# Reshaping a minibinder against the copper chaperone PCu(A)C

The binder covers a patch of strands and loops on the copper chaperone PCu(A)C, where methionines and prolines lie beside a few charged side chains. All structures and binding outcomes here are computed predictions, and none comes from an experiment.

Target sequence, possibly a single domain: MNKMISSLMIVLSLSIITQACSMSHDTDNITVYNPWIRLAPPNAPALGAFMEIHNNSNHDIKLLSANASGYKRLELHKTEYKNGMMKMIKQDFMPILAHNKLVLKPGSWHIMMINPELVPSEEEDVIIELVFSNDLSKTLHAKVSKDNMMNHHEY

Starting binder, 69 residues: EDYAKKLAELEKSLSKDGAISLAEILQDIRDVFDFDINDPEDFEEFKKQAKMYYDFYKKIAKEKKEKKQ

Modelled complex:
Amino acid sequence: MNKMISSLMIVLSLSIITQACSMSHDTDNITVYNPWIRLAPPNAPALGAFMEIHNNSNHDIKLLSANASGYKRLELHKTEYKNGMMKMIKQDFMPILAHNKLVLKPGSWHIMMINPELVPSEEEDVIIELVFSNDLSKTLHAKVSKDNMMNHHEY
Amino acid sequence: EDYAKKLAELEKSLSKDGAISLAEILQDIRDVFDFDINDPEDFEEFKKQAKMYYDFYKKIAKEKKEKKQ
């Protein structure tokens, strides 16, 4: 009697493990291209980070937050043209529609990296974690570059 | 006021050599500083930051050009 109950529990456990493996594929539907940070003077109080975020899924996705060790906080921003002036506007999230992309570039959507403990040098990699809706996350290596010289890296 | 003249002089000085895009420097400053260019105190801070970024990028651009030659 106990051996038959133990055998049933083992079969149930195998089924659960198989289902858990199937759940690990959702993060492959978001791809981040060419993450970079604009090179800034050693005493800069904030840095700008830029990238392309592609949503290859059938669902709208939101970028909710970003994190990086050694920074007080990261904020989501969009620079817009209003009343003859460019204005920086903090965003609660960035929308990335199904089968579409969002371009983070200077003067537009961007991530602001506030109060770096140490301003990184040219060619250094900074690790940025992006947190999306539906518990999706991506870890990126953003390269510090003086301008739009992009390396084609996918994350 | 002569703020428009000072801004135009800064833009001409920064663009004179063509080595660094002034538009990129100005956009980058605006993307990391929340300031009002019509406020004299904010404009002075903006000029200080723009000059600091220009001088830094000019140094880096000169070093890169020398390596390529």
């Amino acid at each position: 009697m106990n051996k038959m109950i133990s055998s049933l529990m083992i079969v149930l456990s195998l089924s659960i493990i198989t289902q858990a493996c199937s759940m690990s594929h959702d993060t492959d539907n978001i791809t981040v291209y060419n993450p970079w940070i604009r090179l800034a003077p050693p005493n800069a109080p904030a840095l700008g980070a830029f990238m392309e975020i592609h949503n290859n899924s059938n669902h709208d996705i939101k970028l909710l937050s970003a994190n990086a060790s050694g920074y007080k906080r990261l904020e989501l921003h969009k620079t817009e043209y209003k009343n003859g002036m460019m204005k920086m506007i903090k965003q609660d999230f960035m929308p990335i529609l199904a089968h579409n992309k969002l371009v983070l570039k200077p003067g537009s959507w961007h991530i602001m990296m506030i109060n770096p403990e140490l301003v990184p040098s040219e060619e250094e990699d900074v690790i940025i974690e992006l947190v999306f809706s539906n518990d999706l996350s991506k870890t990126l290596h953003a390269k510090v570059s003086k301008d739009n010289m992009m390396n084609h890296h996918e994350y | 006021e002569d703020y428009a003249k000072k801004l135009a002089e800064l833009e001409k000085s920064l663009s004179k050599d063509g080595a660094i895009s002034l538009a990129e420097i100005l956009q980058d400053i605006r993307d990391v500083f929340d300031f009002d260019i019509n406020d004299p105190e904010d404009f002075e801070e903006f000029k200080k930051q723009a000059k600091m970024y220009y001088d830094f990028y000019k140094k880096i651009a000169k070093e890169k050009k020398e390596k390529k030659q």

Each round makes swaps in the incumbent, the best design so far, and is compared with it. Residues belong to the binder unless marked as the target's.

## Round 1: Y53L

Problem: Tyr53, in helix 3, packs against target Ala40 and Pro41. What does Y53L do to the predicted strength of the complex?

Solution: Weakens it, and no reliable pose emerges. Aromatic rings stack well on proline, which leucine probably cannot imitate.

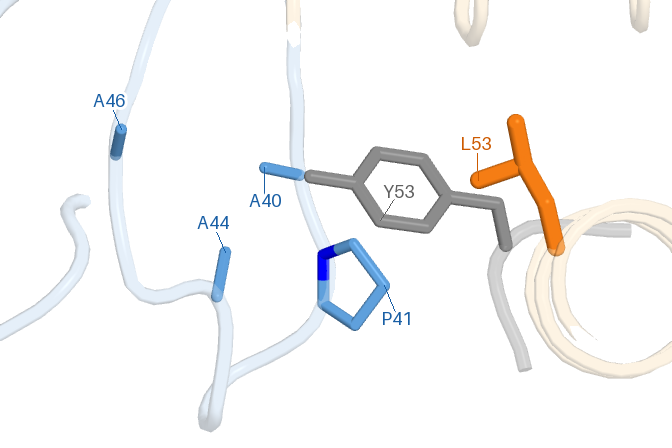
Y53L near target Ala40 and Pro41, with the old side chain gray, the new one orange and target residues blue. These views use one predicted model apiece and draw its polar contacts as dashes; the text counts only contacts that most of the models share.

## Round 2: D28L+F33M+Y53A

Problem: Asp28, in helix 2, forms a salt bridge with target Arg38, loop residue Phe33 touches target Pro45, and Tyr53 covers target Ala40 and Pro41. Does this variant retain, exceed or fall short of the incumbent's predicted binding?

Solution: It falls far short, with no trustworthy pose. Losing the Tyr53 ring again may contribute.

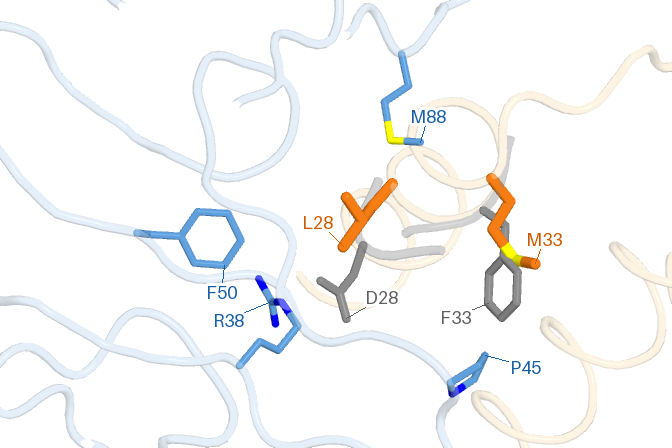
D28L and F33M laid onto the earlier pose, near target Arg38 and Pro45.

## Round 3: F33M+F56L+Y57F

Problem: Phe33 meets target Pro45. In helix 3, Phe56 lies along target Leu39 through Pro42, and Tyr57 hydrogen-bonds to the target's Leu39 backbone. Would these swaps make predicted binding worse or better?

Solution: Much worse, leaving the placement uncertain. Lost ring packing or the missing hydroxyl could be responsible.

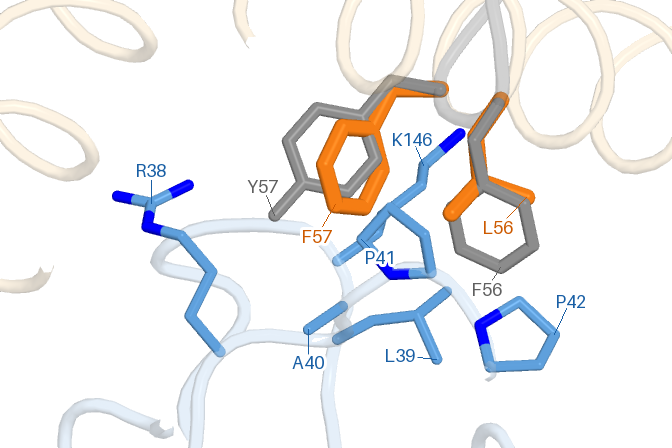
F56L and Y57F laid onto the earlier pose, near target Leu39, Pro41 and Pro42.

## Round 4: F33L+I60T+A61V

Problem: Phe33 touches target Pro45, while in helix 3 Ile60 meets target Leu39 and Ala61 grazes target Lys146. Does this set raise, lower or preserve predicted binding?

Solution: Preserves it, in a shifted pose. Leu33 has no lasting contact, Thr60 meets target Lys146, and Val61 reaches target Met150. The new contacts may offset the lost ones.

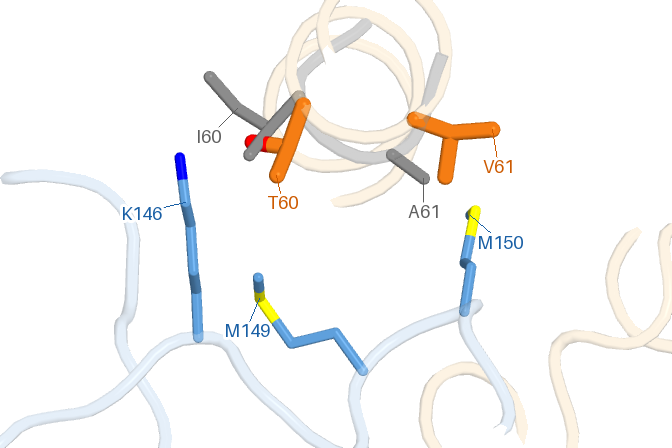
I60T and A61V near target Lys146 and Met150, with the old binder laid onto the new pose.

## Round 5: D28A

Problem: Asp28 packs against target Arg38 and pairs with its charge. Does D28A improve predicted binding?

Solution: Yes, greatly, and this variant becomes the incumbent. Ala28 only brushes target Arg38, while Glu24 gains a salt bridge with target Lys146. Burying a carboxylate here may cost more than its salt bridge repays, and a small side chain may let the helix settle.

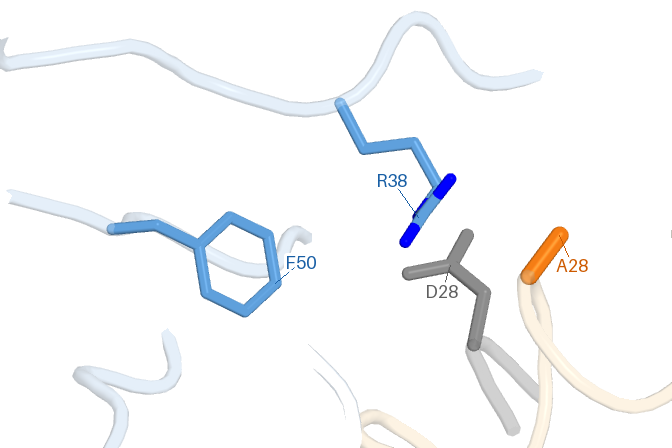
D28A beside target Arg38 and Phe50.

## Round 6: S21D+Q27E+R30A+D31E

Problem: Loop residue Ser21 has no steady contact. In helix 2, Gln27 grazes target Arg38, Pro106 and Met149, Arg30 touches target Met86, and Asp31 hydrogen-bonds to target Thr79, Gly107 and His110. In your view, should these swaps make the binder stick better?

Solution: No, predicted binding stays roughly level. Glu27 and Glu31 form salt bridges with target Arg38, and Ala30 still touches target Met86. Lost hydrogen bonds at position 31, and Asp34 leaving target Met88, may cancel any gain.

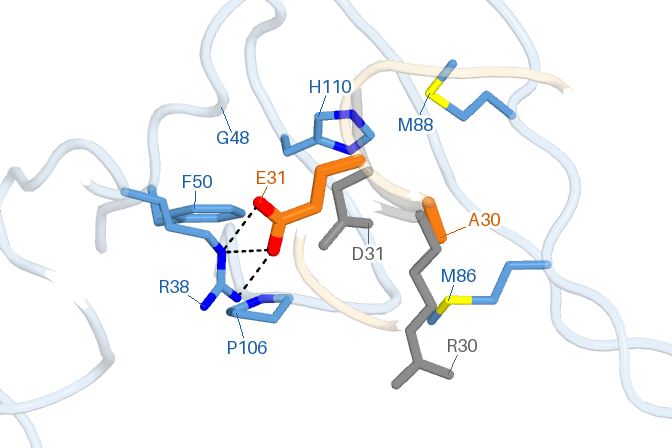
D31E and R30A near target Arg38, Phe50 and Met86.

## Round 7: E24L+D31S+I37D+F56R

Problem: Glu24 pairs with target Lys146, Asp31 bonds to target Thr79, Gly107 and His110, loop residue Ile37 touches target Met85, and Phe56 covers target Leu39 through Pro42. How does this set affect the complex's modelled strength?

Solution: Weakens it sharply, and no dependable pose remains. Placing charges against nonpolar surface is a plausible cause, though polar contacts are also at stake.

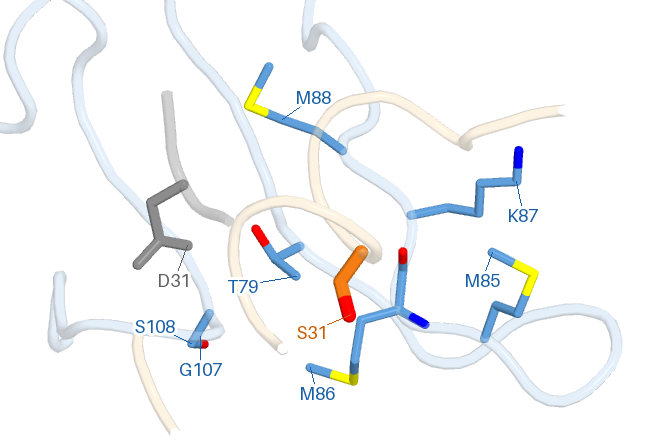
D31S laid onto the earlier pose, near target Thr79 and Gly107.

## Round 8: Y3W+R30G+M52I

Problem: Tyr3, in helix 1, makes no lasting contact, Arg30 touches target Met86, and Met52, in helix 3, meets target Pro41 and Asn43. Determine whether the variant retains, exceeds or falls short of the incumbent's predicted binding.

Solution: Exceeds it, and all these swaps carry forward. Trp3 reaches target Asn83 and Gly84, Gly30 lightly contacts target Thr79, Tyr81, Met86 and Met88, and Ile52 holds target Pro41. Leu26 gains target Met86, and Asp31 pairs with target Arg38. Glycine may allow a closer approach, but the credit cannot be divided.

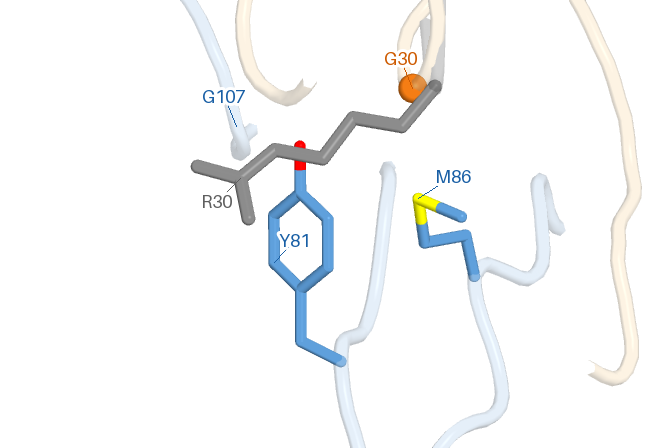
R30G near target Tyr81 and Met86.

## Round 9: I52E

Problem: Ile52 rests on target Pro41. Would I52E be expected to bind worse or better?

Solution: Worse. Glu52 only skims target Pro41 and Asn43. A carboxylate is probably a poor partner for the nonpolar proline ring.

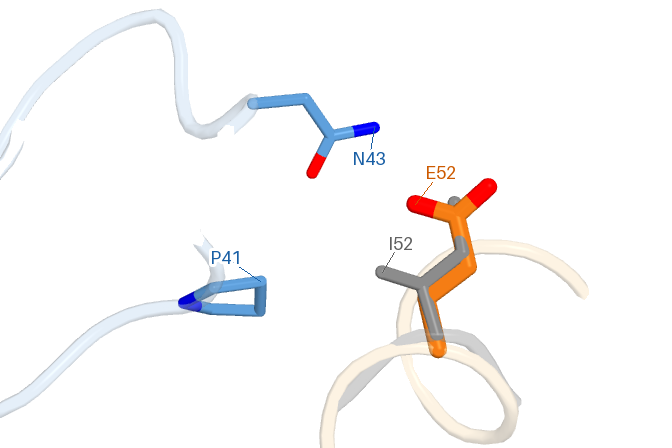
I52E beside target Pro41 and Asn43.

## Round 10: W3L+A28V+F33M+D34W

Problem: Trp3 touches target Asn83 and Gly84, Ala28 brushes target Arg38, Phe33 meets target Pro45, and loop residue Asp34 bonds to the target's Met88 backbone. Is predicted binding raised, lowered or preserved?

Solution: Lowered. Val28 packs on target Arg38, but Leu3 loses contact, Met33 merely grazes target Met88, and Trp34 trades the hydrogen bond for packing on target Lys87. Glu24 also loses its salt bridge. Any of these changes could contribute.

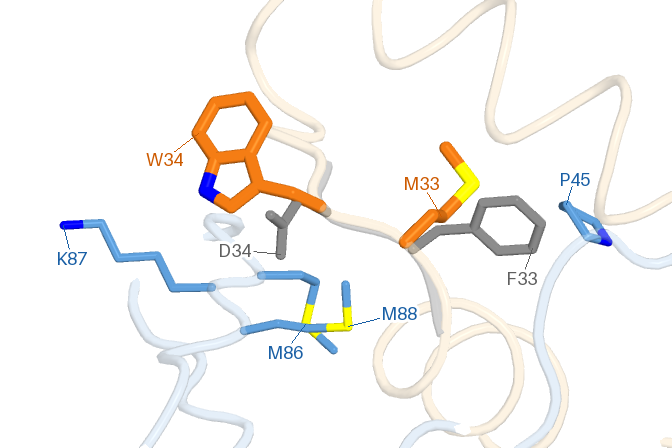
D34W and F33M near target Pro45, Lys87 and Met88.

## Round 11: V32A+I37S+F56Y+Y57E

Problem: Val32, in helix 2, packs on target Ala46 and Leu47, and Ile37 on target Gly84 and Met86. Phe56 covers target Leu39 through Pro42, and Tyr57 bonds to the target's Leu39 backbone. Do these swaps improve predicted binding?

Solution: No, they make it far worse. Tyr56 keeps the ring's contacts, but Ala32 hardly reaches the surface, Ser37 loses a backbone bond to target Gly84, and Glu57 leaves target Leu39. Losses across the interface probably add up.

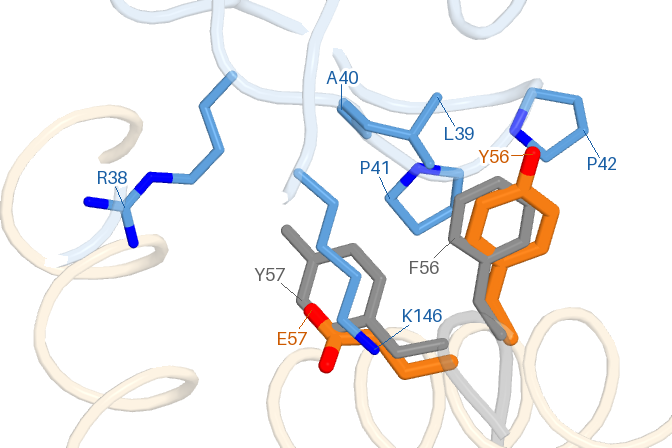
F56Y and Y57E near target Leu39, Pro41 and Lys146.

## Round 12: Q27S

Problem: Gln27 lies against target Pro106. Would you expect Q27S to make the binder stick better?

Solution: No, predicted binding stays about where it is, so the swap is set aside. Ser27 hydrogen-bonds to target Arg38 through both side chain and backbone, apparently an even trade for the packing.

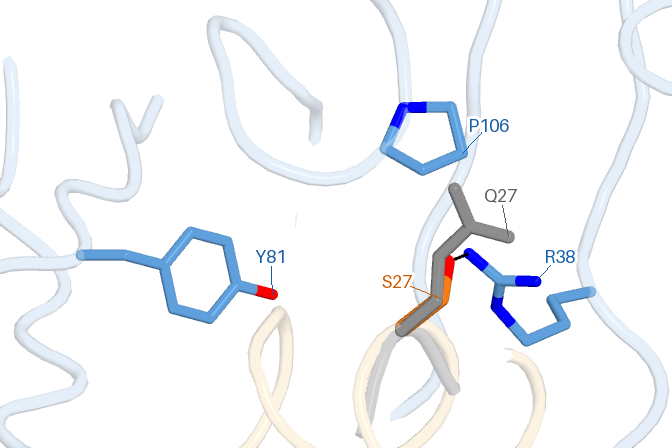
Q27S near target Arg38 and Pro106.

## Round 13: L26M+Q27S+D34S+I37L

Problem: Leu26, in helix 2, touches target Met86, and Gln27 touches target Pro106. Asp34 and Ile37 bond to the backbones of target Met88 and Gly84, respectively. What happens to the complex's predicted strength?

Solution: It rises, giving a new incumbent. Met26's backbone bonds to target Tyr81, Ser27 bonds to target Arg38, and Ser34 and Leu37 keep their predecessors' contacts. Ile29 gains target Met86, Gly30's backbone bonds to target Thr79, and Asp31 reaches target Gly48, although Glu24 loses its salt bridge. Helix 2 seems better seated. Since Q27S alone is neutral, the gain probably needs at least one other swap.

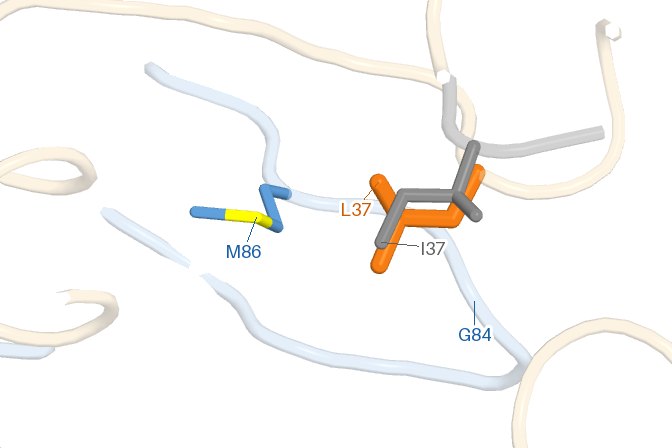
I37L beside target Gly84 and Met86.

## Round 14: D31E+F46M+F56Y+Y57N

Problem: Asp31 pairs with target Arg38 and packs on target Gly48 and Phe50. In helix 3, Phe46 touches target Met86, Phe56 covers target Leu39 through Pro42, and Tyr57 bonds to target Leu39. Does the variant match, exceed or trail the incumbent's predicted binding?

Solution: Trails it. Glu31 loses the salt bridge, Met46 loses contact, and Asn57 loses the hydrogen bond, while Tyr56 packs as before. D31E also belongs to the neutral round 6 variant, so it is not necessarily the cause.

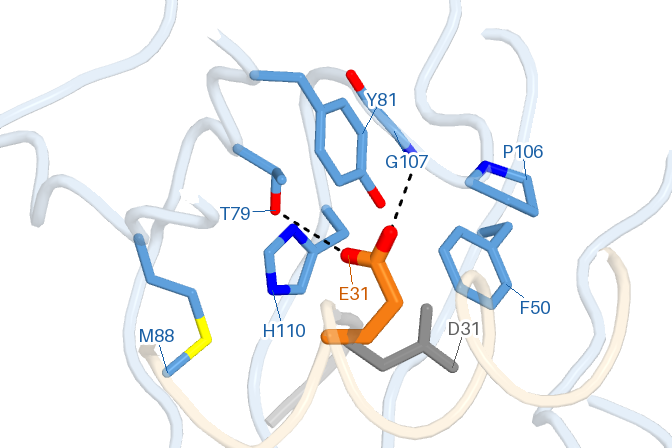
D31E near target Phe50 and His110.

## Round 15: A28L

Problem: Ala28 now packs against target Arg38. Hypothetically, would A28L make modelled binding worse or better?

Solution: Worse. Leu28 still touches target Arg38, but Ile29 loses target Met86 and Asp31 loses target Gly48, despite new contacts nearby. The extra bulk probably nudges helix 2 out of place.

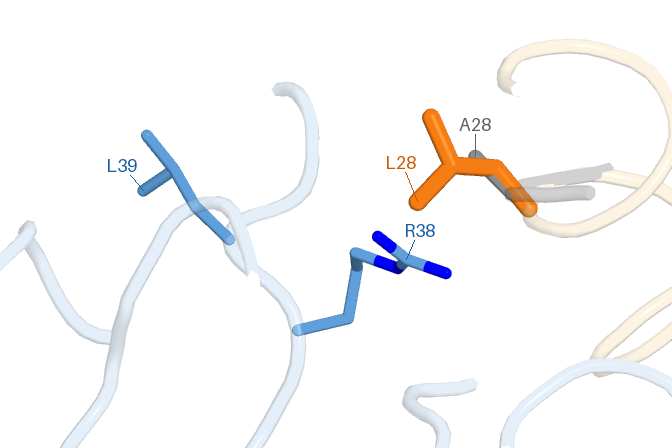
A28L beside target Arg38 and Leu39.

## Round 16: A28R+F35I+F46Y+I52V

Problem: Ala28 meets target Arg38, loop residue Phe35 and helix residue Phe46 touch target Met86, and Ile52 touches target Pro41. Do these swaps raise, lower or preserve predicted binding?

Solution: Lower it. Arg28 gains a salt bridge with target Asp147 but brings positive charge close to target Arg38. The other swapped positions keep their partners, while Ile29 and Leu37 lose target Met86. Crowding and repulsion are plausible causes, though neither is isolated.

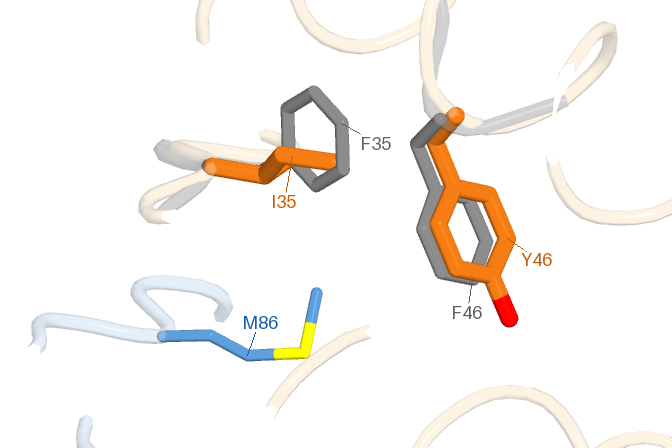
F35I and F46Y around target Met86.

## Round 17: I20V+L22F+S27E+E66A

Problem: Ser27 hydrogen-bonds to target Arg38, while Ile20, Leu22 and Glu66 have no steady contacts. Does this set improve predicted binding?

Solution: No, it is roughly neutral. Glu27 forms a salt bridge with target Arg38 and touches target Pro106, and the other swapped positions stay clear. Position 27 seems to accept several polar side chains.

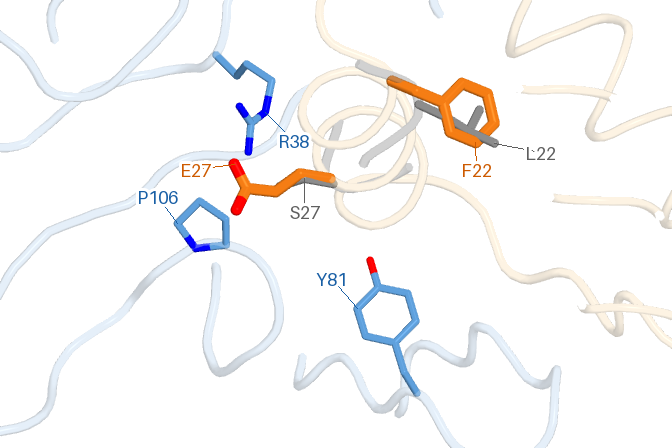
S27E and L22F, shown with target Arg38, Tyr81 and Pro106.

## Round 18: Y53W

Problem: Tyr53 rests on target Pro41. Do you think Y53W makes the binder stick better?

Solution: No, predicted binding barely moves. Trp53 covers target Ala40 and Pro41, while some helix 2 contacts lapse. Together with Y53L, this suggests that an aromatic face matters more than which ring supplies it.

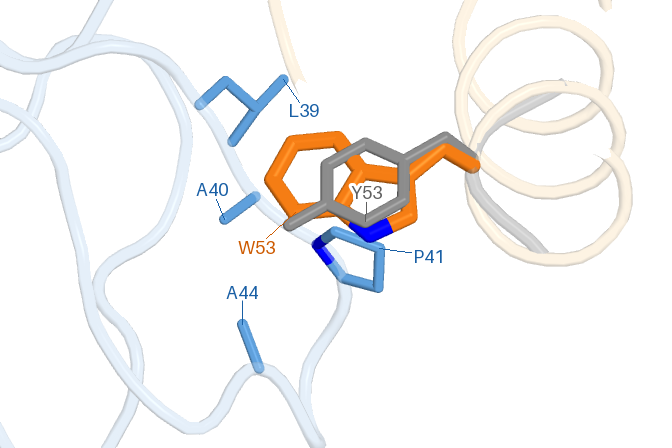
Y53W beside target Ala40 and Pro41.

## Round 19: D31N+D36E+F46T+F56M

Problem: Asp31 pairs with target Arg38, loop residue Asp36 touches target Met85, Phe46 meets target Met86, and Phe56 covers target Leu39 through Pro42. What do these swaps do to the complex's predicted strength?

Solution: Weaken it severely, with no convincing pose. The lost charge and lost aromatic rings are all suspects.

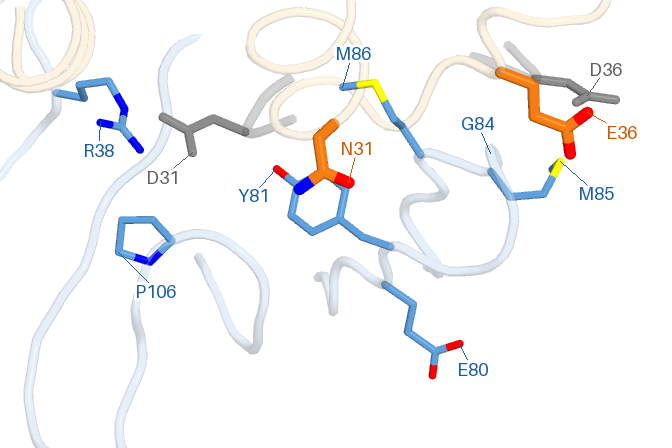
D31N and D36E laid onto the earlier pose, near target Arg38 and Met85.

## What this target wants

The best design is the round 13 variant, carrying Y3W+L26M+Q27S+D28A+R30G+D34S+I37L+M52I. It has a confidently modelled interface and is predicted to bind far better than the start.

Final binder: EDWAKKLAELEKSLSKDGAISLAEIMSAIGDVFSFDLNDPEDFEEFKKQAKIYYDFYKKIAKEKKEKKQ

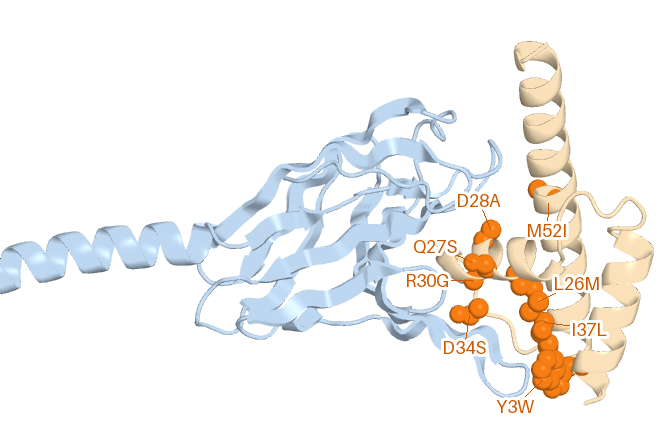
The final complex, with the target pale blue, the binder pale orange and side chains that differ from the start as orange spheres.

Along target Leu39 through Pro42, the predictions favor an aromatic ring at binder position 53 and a nonpolar side chain at 52. They also favor keeping Phe56 and Tyr57, although these change only alongside other swaps.

Around target Arg38, the clearest preference is for a small residue, alanine, at 28. Asp31 supplies the salt bridge, position 27 tolerates several polar side chains, and Val32 packs nearby on target Ala46 and Leu47.

Along target Thr79 through Met88, the favored design makes backbone hydrogen bonds with Met26, Gly30, Phe35 and Leu37, and surrounds target Met86 with nonpolar Ile29, Phe35, Leu37 and Phe46. Trp3 covers the neighboring loop. Support for these choices comes from combined swaps and modelled contacts.

The predictions argue against bulk or charge at 28, a carboxylate at 52, and removing the rings that face the target's Pro41. They give no reason to assume that an added salt bridge will strengthen binding.